# Reading side-chain swaps in a minibinder for a DUF3920 protein

The target is a DUF3920 family protein from Bacillaceae, or possibly one domain of it.

Target sequence: MNKILIQSVIHQRPVYQQSGRWFVLDEEFKWNLSTLQKDVFACLNKAFHIPIIFCDSCEANKIVSALGEEEAEYLQFASGVYWREVGIIFIFKFDDYLPLIETIFHELRHYIQDHIPYYQKEFELDKKRPYEERTTEQDAFAFAAYYLAKFTRQNSHAIPS

Its site is a largely helical surface bordered by acidic loops, and a 63-residue minibinder faces it with two helices.

Starting binder sequence: GLTLKQRQIIILIPQIIMFTKRIIRLLNSPDPDSPENQKRIKDFIESIIYLLKILIRVIKRPD

In silico complex, binder last:
Amino acid sequence: MNKILIQSVIHQRPVYQQSGRWFVLDEEFKWNLSTLQKDVFACLNKAFHIPIIFCDSCEANKIVSALGEEEAEYLQFASGVYWREVGIIFIFKFDDYLPLIETIFHELRHYIQDHIPYYQKEFELDKKRPYEERTTEQDAFAFAAYYLAKFTRQNSHAIPS
Amino acid sequence: GLTLKQRQIIILIPQIIMFTKRIIRLLNSPDPDSPENQKRIKDFIESIIYLLKILIRVIKRPD
């Protein structure tokens, strides 16, 4: 049911690229989506089936509003977000390939965390913590740094620009 | 370094410029008056207004 509703909302706007459950809604996106997806999944040695939407943050707020969630002003200051309530990852910054992949790793770690009882509790506890003390963010930053370094070592001569 | 207020302003301004550039591109297109393009222009204007409201709040914050 969530998959059908999400696809219905996405169909209300132009889709410039699609690969599996990943969608590019921004014509300024200059990367090949299927290549990016392959790079991420190969680096993590696992495929993920959560929808990932590449769009500007104002568009993301329109999408979450159409799905029954309240808009969030903090999206204007983020590179990406894992929206737990609707099960979608949004990516807002994609001008440079390595920062883009790092952001994707970060948000995918939040998706992974949401399937681990310890981190499910930490998501609730983190609501009451300053950002720099949030366990879920510290873990996601470490995860992203580790896999960005792995990606860079394995692909040093093939990084798109 | 930069204050929180300064960092937030620096993050918001490029987004406003991006939507302005999108509007200009549509106005210079072959069919700027089409219902589809007029709707897109309206949506981008609404996004700029939203971002300007946030920017004003950031500027007015007393820290």
């Amino acid at each position: 049911m969530n998959k059908i509703l999400i696809q219905s909302v996405i169909h209300q706007r132009p889709v410039y690229q699609q690969s599996g459950r990943w969608f590019v809604l921004d014509e300024e996106f200059k990367w090949n989506l299927s290549t990016l997806q392959k790079d991420v999944f190969a680096c993590l040695n696992k495929a993920f089936h959560i929808p990932i939407i590449f769009c500007d943050s104002c568009e993301a707020n329109k999408i979450v509003s159409a799905l029954g969630e309240e808009e969030a002003e903090y999206l204007q200051f983020a590179s990406g977000v894992y929206w737990r309530e609707v099960g979608i990852i949004f990516i807002f910054k994609f001008d440079d390939y390595l920062p883009l992949i790092e952001t994707i790793f970060h948000e995918l770690r939040h998706y992974i965390q949401d399937h681990i009882p310890y981190y499910q509790k930490e998501f609730e506890l983190d609501k009451k913590r300053p950002y720099e003390e949030r366990t879920t963010e510290q873990d996601a930053f470490a995860f992203a740094a580790y896999y960005l370094a792995k990606f860079t070592r394995q692909n040093s001569h093939a990084i798109p620009s | 370094g930069l204050t929180l207020k300064q960092r937030q302003i620096i993050i918001l301004i490029p987004q406003i410029i991006m939507f302005t550039k999108r509007i200009i591109r549509l106005l210079n297109s072959p069919d700027p008056d089409s219902p589809e393009n007029q709707k897109r222009i309206k949506d981008f204007i609404e996004s700029i207004i939203y971002l300007l409201k946030i920017l004003i709040r950031v500027i007015k914050r007393p820290d």

The binder's first helix runs from the target's Phe77 past Ser57 and Asp56 to a loop holding Asp26, Glu27 and Glu28. Its second helix lies against the target's Cys58, Glu73, Gln76 and Phe77.

All structures and binding outcomes here are computed rather than measured. Each mutant is made from, and compared with, the best design so far, called the baseline.

## S47K

Is S47K expected to increase the binder's affinity for the target? Yes, an increase is expected. Ser47, on the binder's second helix, rests against the target's Cys58. Lysine keeps that contact and forms salt bridges with the target's Asp56 and Glu59. These probably outweigh its closeness to the target's positive Lys62 and the loss of bridges from binder Arg22 to Asp56 and binder Arg25 to Glu27. S47K joins the baseline.

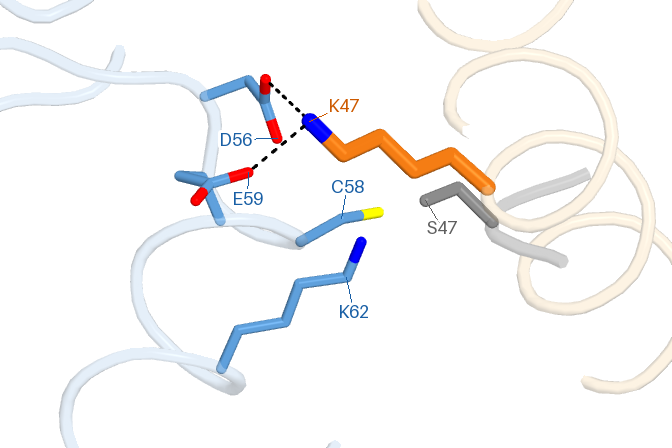
S47K beside target Asp56, Cys58, Glu59 and Lys62, with the old side chain gray, the new one orange and target residues blue. Only one of the repeated predictions is pictured each time, with dashes for its possible hydrogen bonds; the description keeps to bonds found in a majority of the models.

## Q8F

How does the Q8F mutant bind compared with the baseline? It is predicted to bind more weakly. Both side chains at this first-helix position touch the target's Phe77. Elsewhere, binder Gln15 loses its hydrogen bond to target Ser57 and binder Ile54 parts from Phe77, so the ring may disturb the surrounding fit. Gln8 stays.

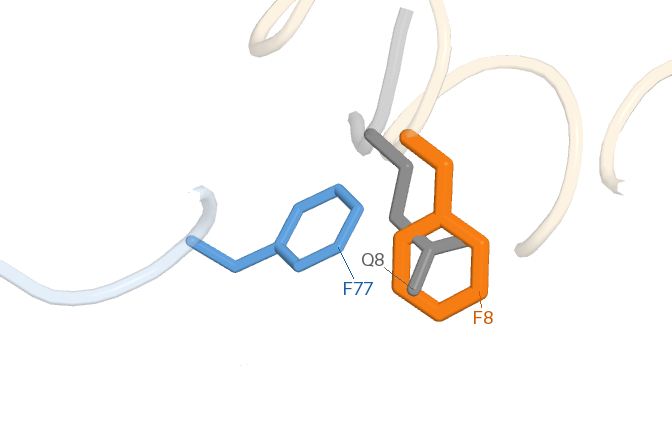
Q8F beside the target's Phe77.

## R22E

How would R22E change the binder's engagement with the target? It greatly weakens predicted engagement. Arg22, on the first helix, pairs with the target's Asp26 and leans against Glu28. With glutamate, the binder cannot be placed reliably, plausibly because a negative charge now faces an acidic loop. The baseline keeps arginine.

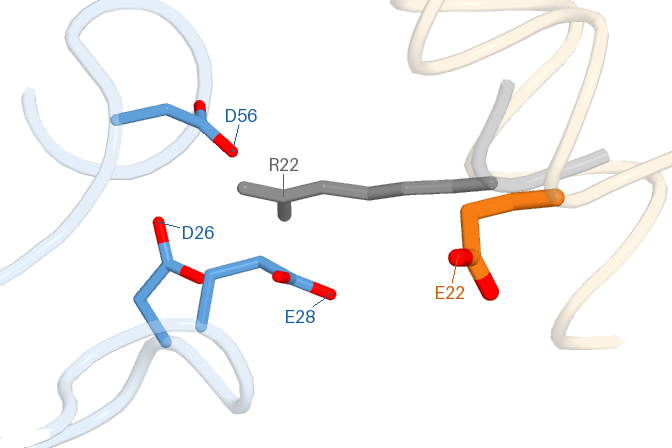
R22E with target Asp26, Glu28 and Asp56.

## Q8R

Is Q8R expected to raise affinity? No, essentially no change is expected. Arginine lies against the target's Phe77 as glutamine does, and its charge finds no partner. Binder Lys47 gains contact with target Glu59, to no evident benefit, and the swap is dropped.

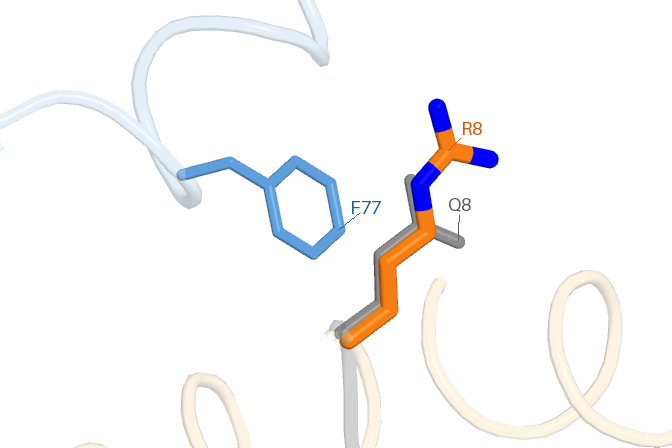
Q8R next to the target's Phe77.

## R40Q

How does the R40Q mutant compare with the baseline? It is predicted to bind about as well. Arg40, on the second helix, forms a salt bridge with the target's Glu27, whereas glutamine only grazes the target's Tyr16. Some nearby packing also goes, but new bridges may compensate: binder Arg25 takes over Glu27, and binder Asp43 and Glu46 pair with target Lys62. Arg40 remains.

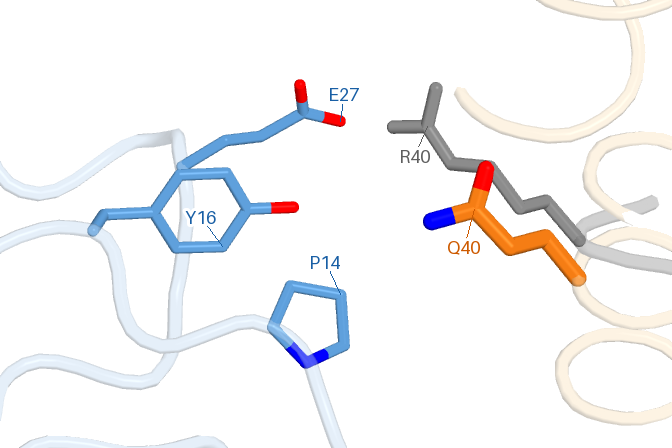
R40Q with target Pro14, Tyr16 and Glu27.

## I54Y

What would I54Y do to engagement? It weakens modelled engagement sharply. Ile54, on the second helix, nestles against the target's Glu73 and Phe77. Tyrosine touches these and Gln76 too, but binder Tyr50 loses its own contact with Gln76. The large ring may crowd this spot, and it is not kept.

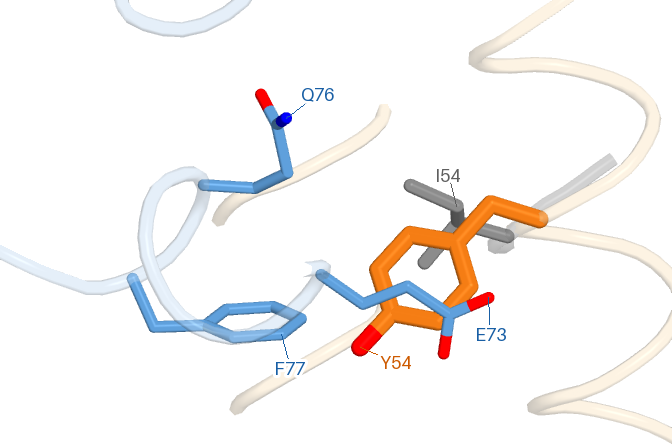
I54Y among target Glu73, Gln76 and Phe77.

## L12A

Should L12A increase affinity? No, a large decrease is expected. Leu12, on the first helix, presses against the target's Phe77, which alanine scarcely reaches. Losing nonpolar cover over that ring is the likely cost, despite a new contact between binder Ile54 and target Gln76. Leucine stays.

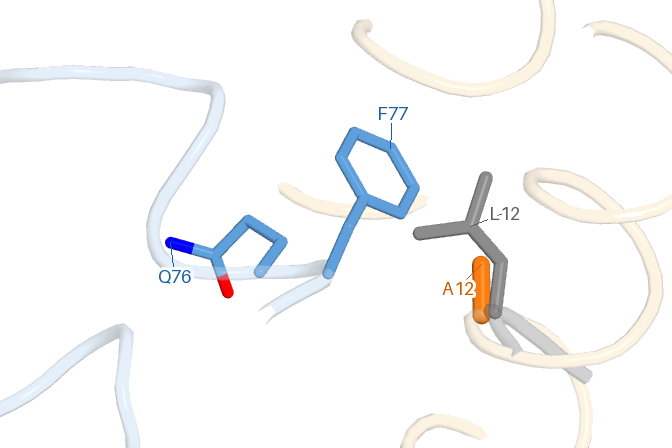
L12A near target Gln76 and Phe77.

## I54H

How does the I54H mutant bind relative to the baseline? Its predicted binding is about the same. Histidine preserves the contacts with target Glu73 and Phe77, and also touches and hydrogen-bonds to Gln76. That gain may be offset as binder Gln15 lets go of target Ser57, and binder Phe19 and Tyr50 leave target Cys58. Ile54 is retained.

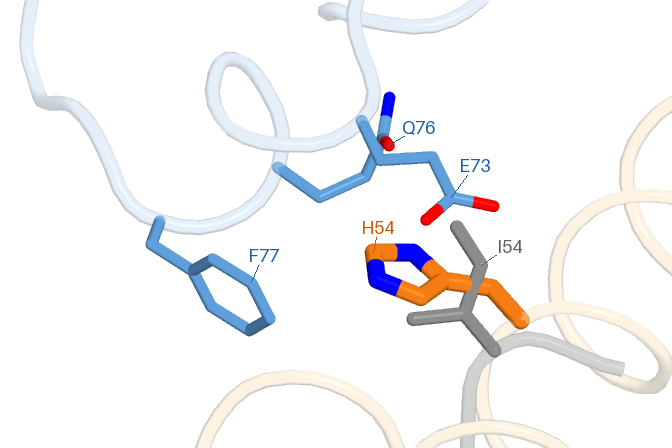
I54H with target Glu73, Gln76 and Phe77.

## I54N

How would I54N alter engagement? It greatly weakens computed engagement. Asparagine loses the target's Phe77 and only brushes Glu73 and Gln76. Among other shifts, binder Gln15 and Phe19 lose target Ser57 and Cys58, respectively. The position seems to need moderate bulk: isoleucine and histidine fill it, tyrosine may overfill it, and small, polar asparagine offers too little packing. The swap is discarded.

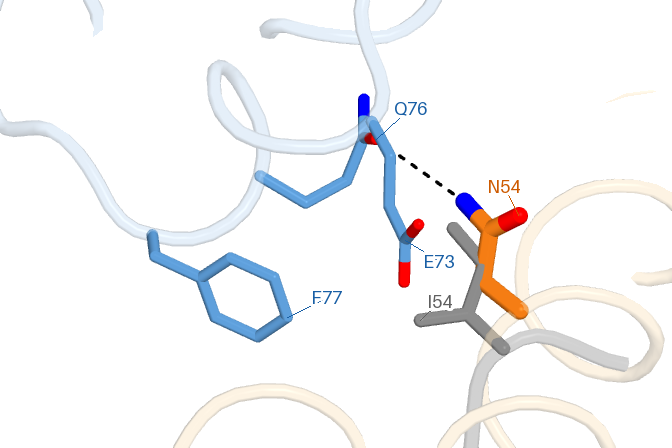
I54N beside target Glu73, Gln76 and Phe77.

## Q15Y

Is Q15Y expected to improve affinity? No, a steep drop is expected. Gln15, on the first helix, hydrogen-bonds to the target's Ser57 and the backbone of Gln76. Tyrosine makes neither bond and merely skims those residues and the target's Phe92 and Lys93. Its rigid ring probably cannot put a donor in the same place. The baseline is unchanged.

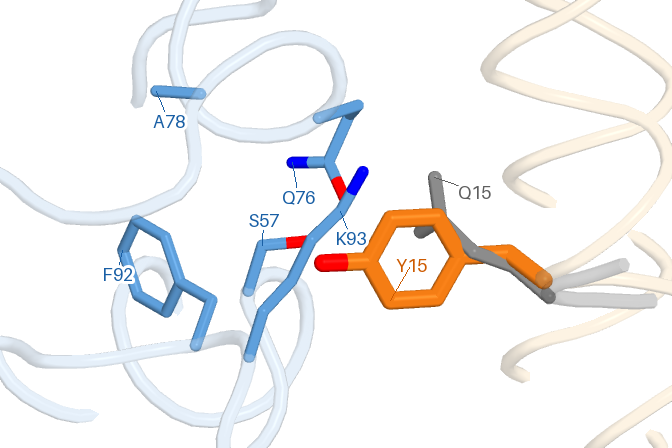
Q15Y with target Ser57, Gln76, Ala78, Phe92 and Lys93.

## Q15K

How does the Q15K mutant bind compared with the baseline? It is predicted to bind more tightly. Lysine keeps the hydrogen bonds to target Ser57 and the Gln76 backbone, and a flexible, charged donor may suit this acidic surface better. Binder Tyr50 also gains a hydrogen bond to target Asn61 and binder Lys47 settles against Glu59, though binder Arg22 leaves Glu28. The baseline becomes Q15K/S47K.

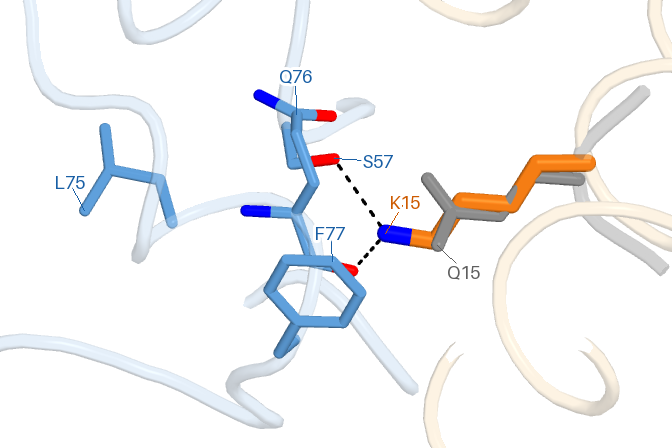
Q15K with target Ser57, Leu75, Gln76 and Phe77.

## F19N

How would F19N affect engagement? It weakens predicted engagement. Phe19, on the first helix, covers the target's Asp56 and Cys58, while asparagine makes no lasting contact. Neighbors pick up interactions, including a salt bridge from binder Arg22 to Asp56, but these apparently fall short of replacing the ring. Phe19 stays.

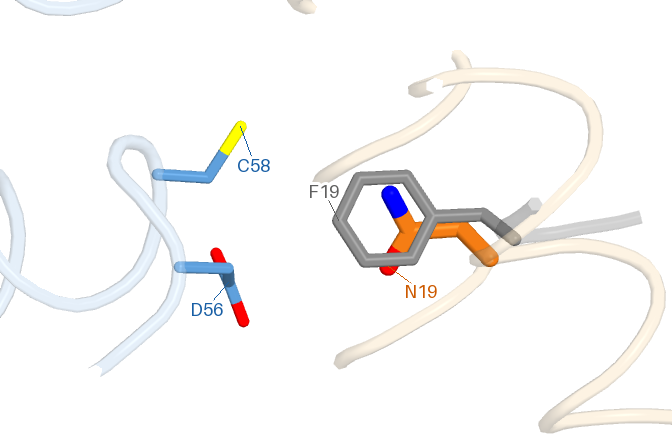
F19N beside target Asp56 and Cys58.

## F19Y

Is F19Y likely to increase affinity? No, a large decrease is expected. Tyrosine still covers the target's Asp56 and Cys58 and adds a hydrogen bond to Asp56, so the contacts do not explain the result. An extra hydrogen bond is no guarantee of improvement, and the swap is left out.

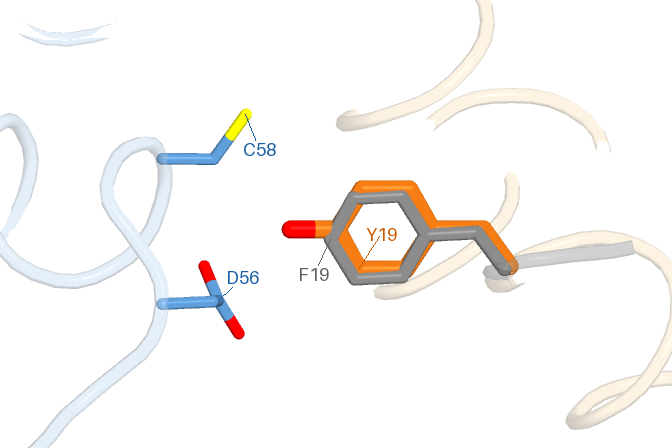
F19Y with target Asp56 and Cys58.

## E46Q

How does the E46Q mutant compare with the baseline? It is modelled to bind much as the baseline does. At this second-helix position, glutamate and glutamine alike only brush the target's Lys62, so removing the charge probably disturbs little. Glu46 remains.

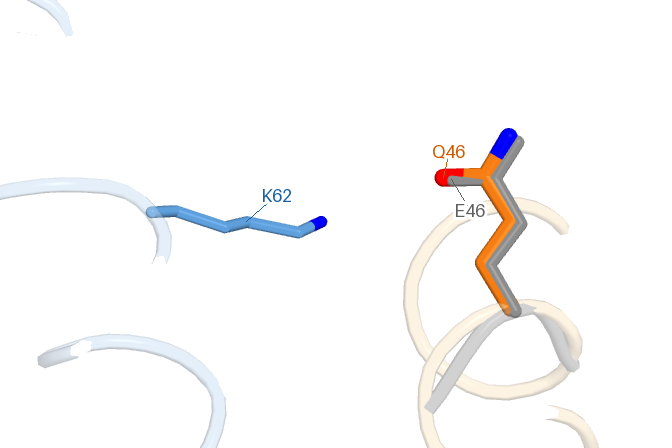
E46Q near the target's Lys62.

## Q8E

What would Q8E do to engagement? It leaves predicted engagement about the same. Glutamate rests on the target's Phe77 as glutamine and arginine do, suggesting that this binder position accepts flexible polar side chains regardless of charge. The baseline keeps Gln8.

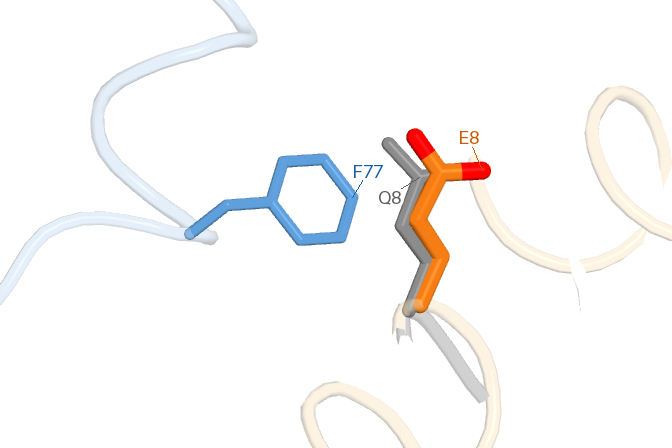
Q8E beside the target's Phe77.

## K15E

Is K15E expected to raise affinity? No, a large loss is expected. Glutamate finds a salt bridge with the target's Lys93 but gives up the hydrogen bonds to Ser57 and the Gln76 backbone, and binder Phe19 slips off target Cys58. Unlike lysine or glutamine, a carboxylate cannot donate hydrogen bonds, which likely matters here. Lys15 stays.

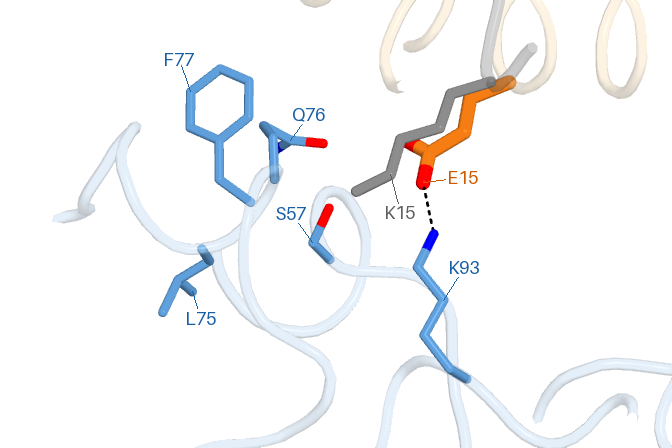
K15E with target Ser57, Leu75, Gln76, Phe77 and Lys93.

## K47E

How does the K47E mutant bind relative to the baseline? It is predicted to bind far more weakly. Binder Lys47 pairs with the target's Asp56 and Glu59, and with glutamate in its place no dependable arrangement of the complex emerges. Repulsion from those acids is the likely cause. The swap is dropped.

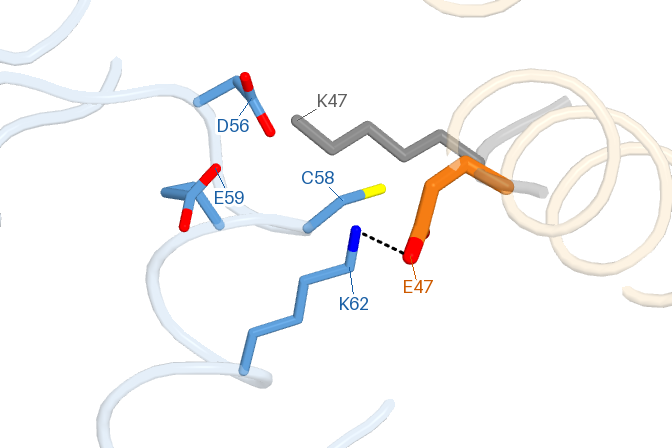
K47E among target Asp56, Cys58, Glu59 and Lys62.

## K47A

How would K47A change engagement? It weakens computed engagement severely. Alanine touches the target's Cys58, as the original serine does, but cannot bridge to Asp56 or Glu59. Although binder Arg22 regains Asp56, that seems a poor substitute. Since alanine brings no repulsion, the result suggests that lysine's charge and reach actively help. Lys47 stays.

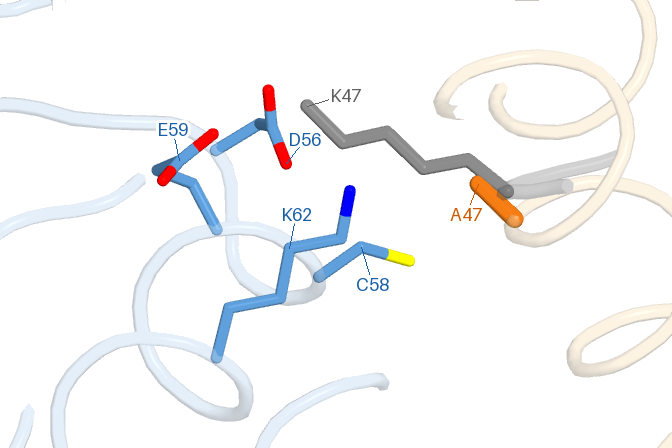
K47A with target Asp56, Cys58, Glu59 and Lys62.

## What the target asks of a binder

The best design is Q15K/S47K, predicted to bind far better than the starting design, with a confidently modelled interface.

Final binder sequence: GLTLKQRQIIILIPKIIMFTKRIIRLLNSPDPDSPENQKRIKDFIEKIIYLLKILIRVIKRPD

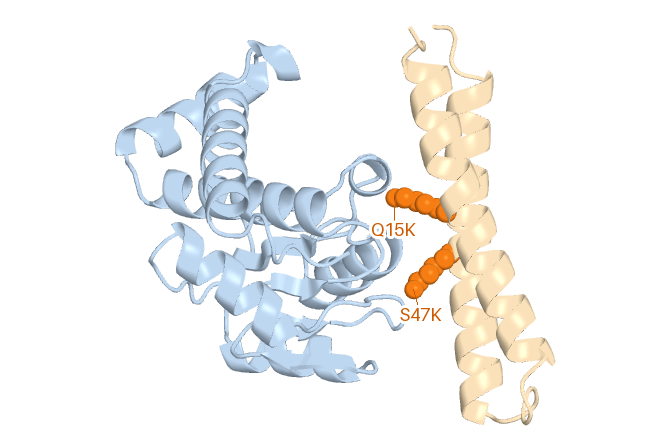
The final complex, with the target pale blue, the binder pale orange and the Q15K/S47K side chains as orange spheres.

The predictions favor positive side chains facing the target's acids: binder Lys47 at Asp56 and Glu59, and binder Arg22 at Asp26. At binder position 15 they favor a flexible hydrogen-bond donor for target Ser57 and the Gln76 backbone, with lysine ahead of glutamine.

They also favor closely fitted packing, with binder Leu12 against target Phe77, binder Phe19 over target Asp56 and Cys58, and a medium-sized residue at binder position 54, isoleucine or histidine, against target Glu73 and Phe77. The binder's Ile11, Arg25, Tyr50, Leu51 and Arg57 line the interface too, but no swap tests them. Binder positions 40 and 46 tolerate glutamine, and position 8 tolerates either charge.

In the binder, the predictions argue against acids at 15, 22 and 47, against trimming 12 or 47 to alanine, and against asparagine at 19 or 54. They likewise disfavor phenylalanine at 8 and tyrosine at 15, 19 or 54, even where the larger side chain adds contacts.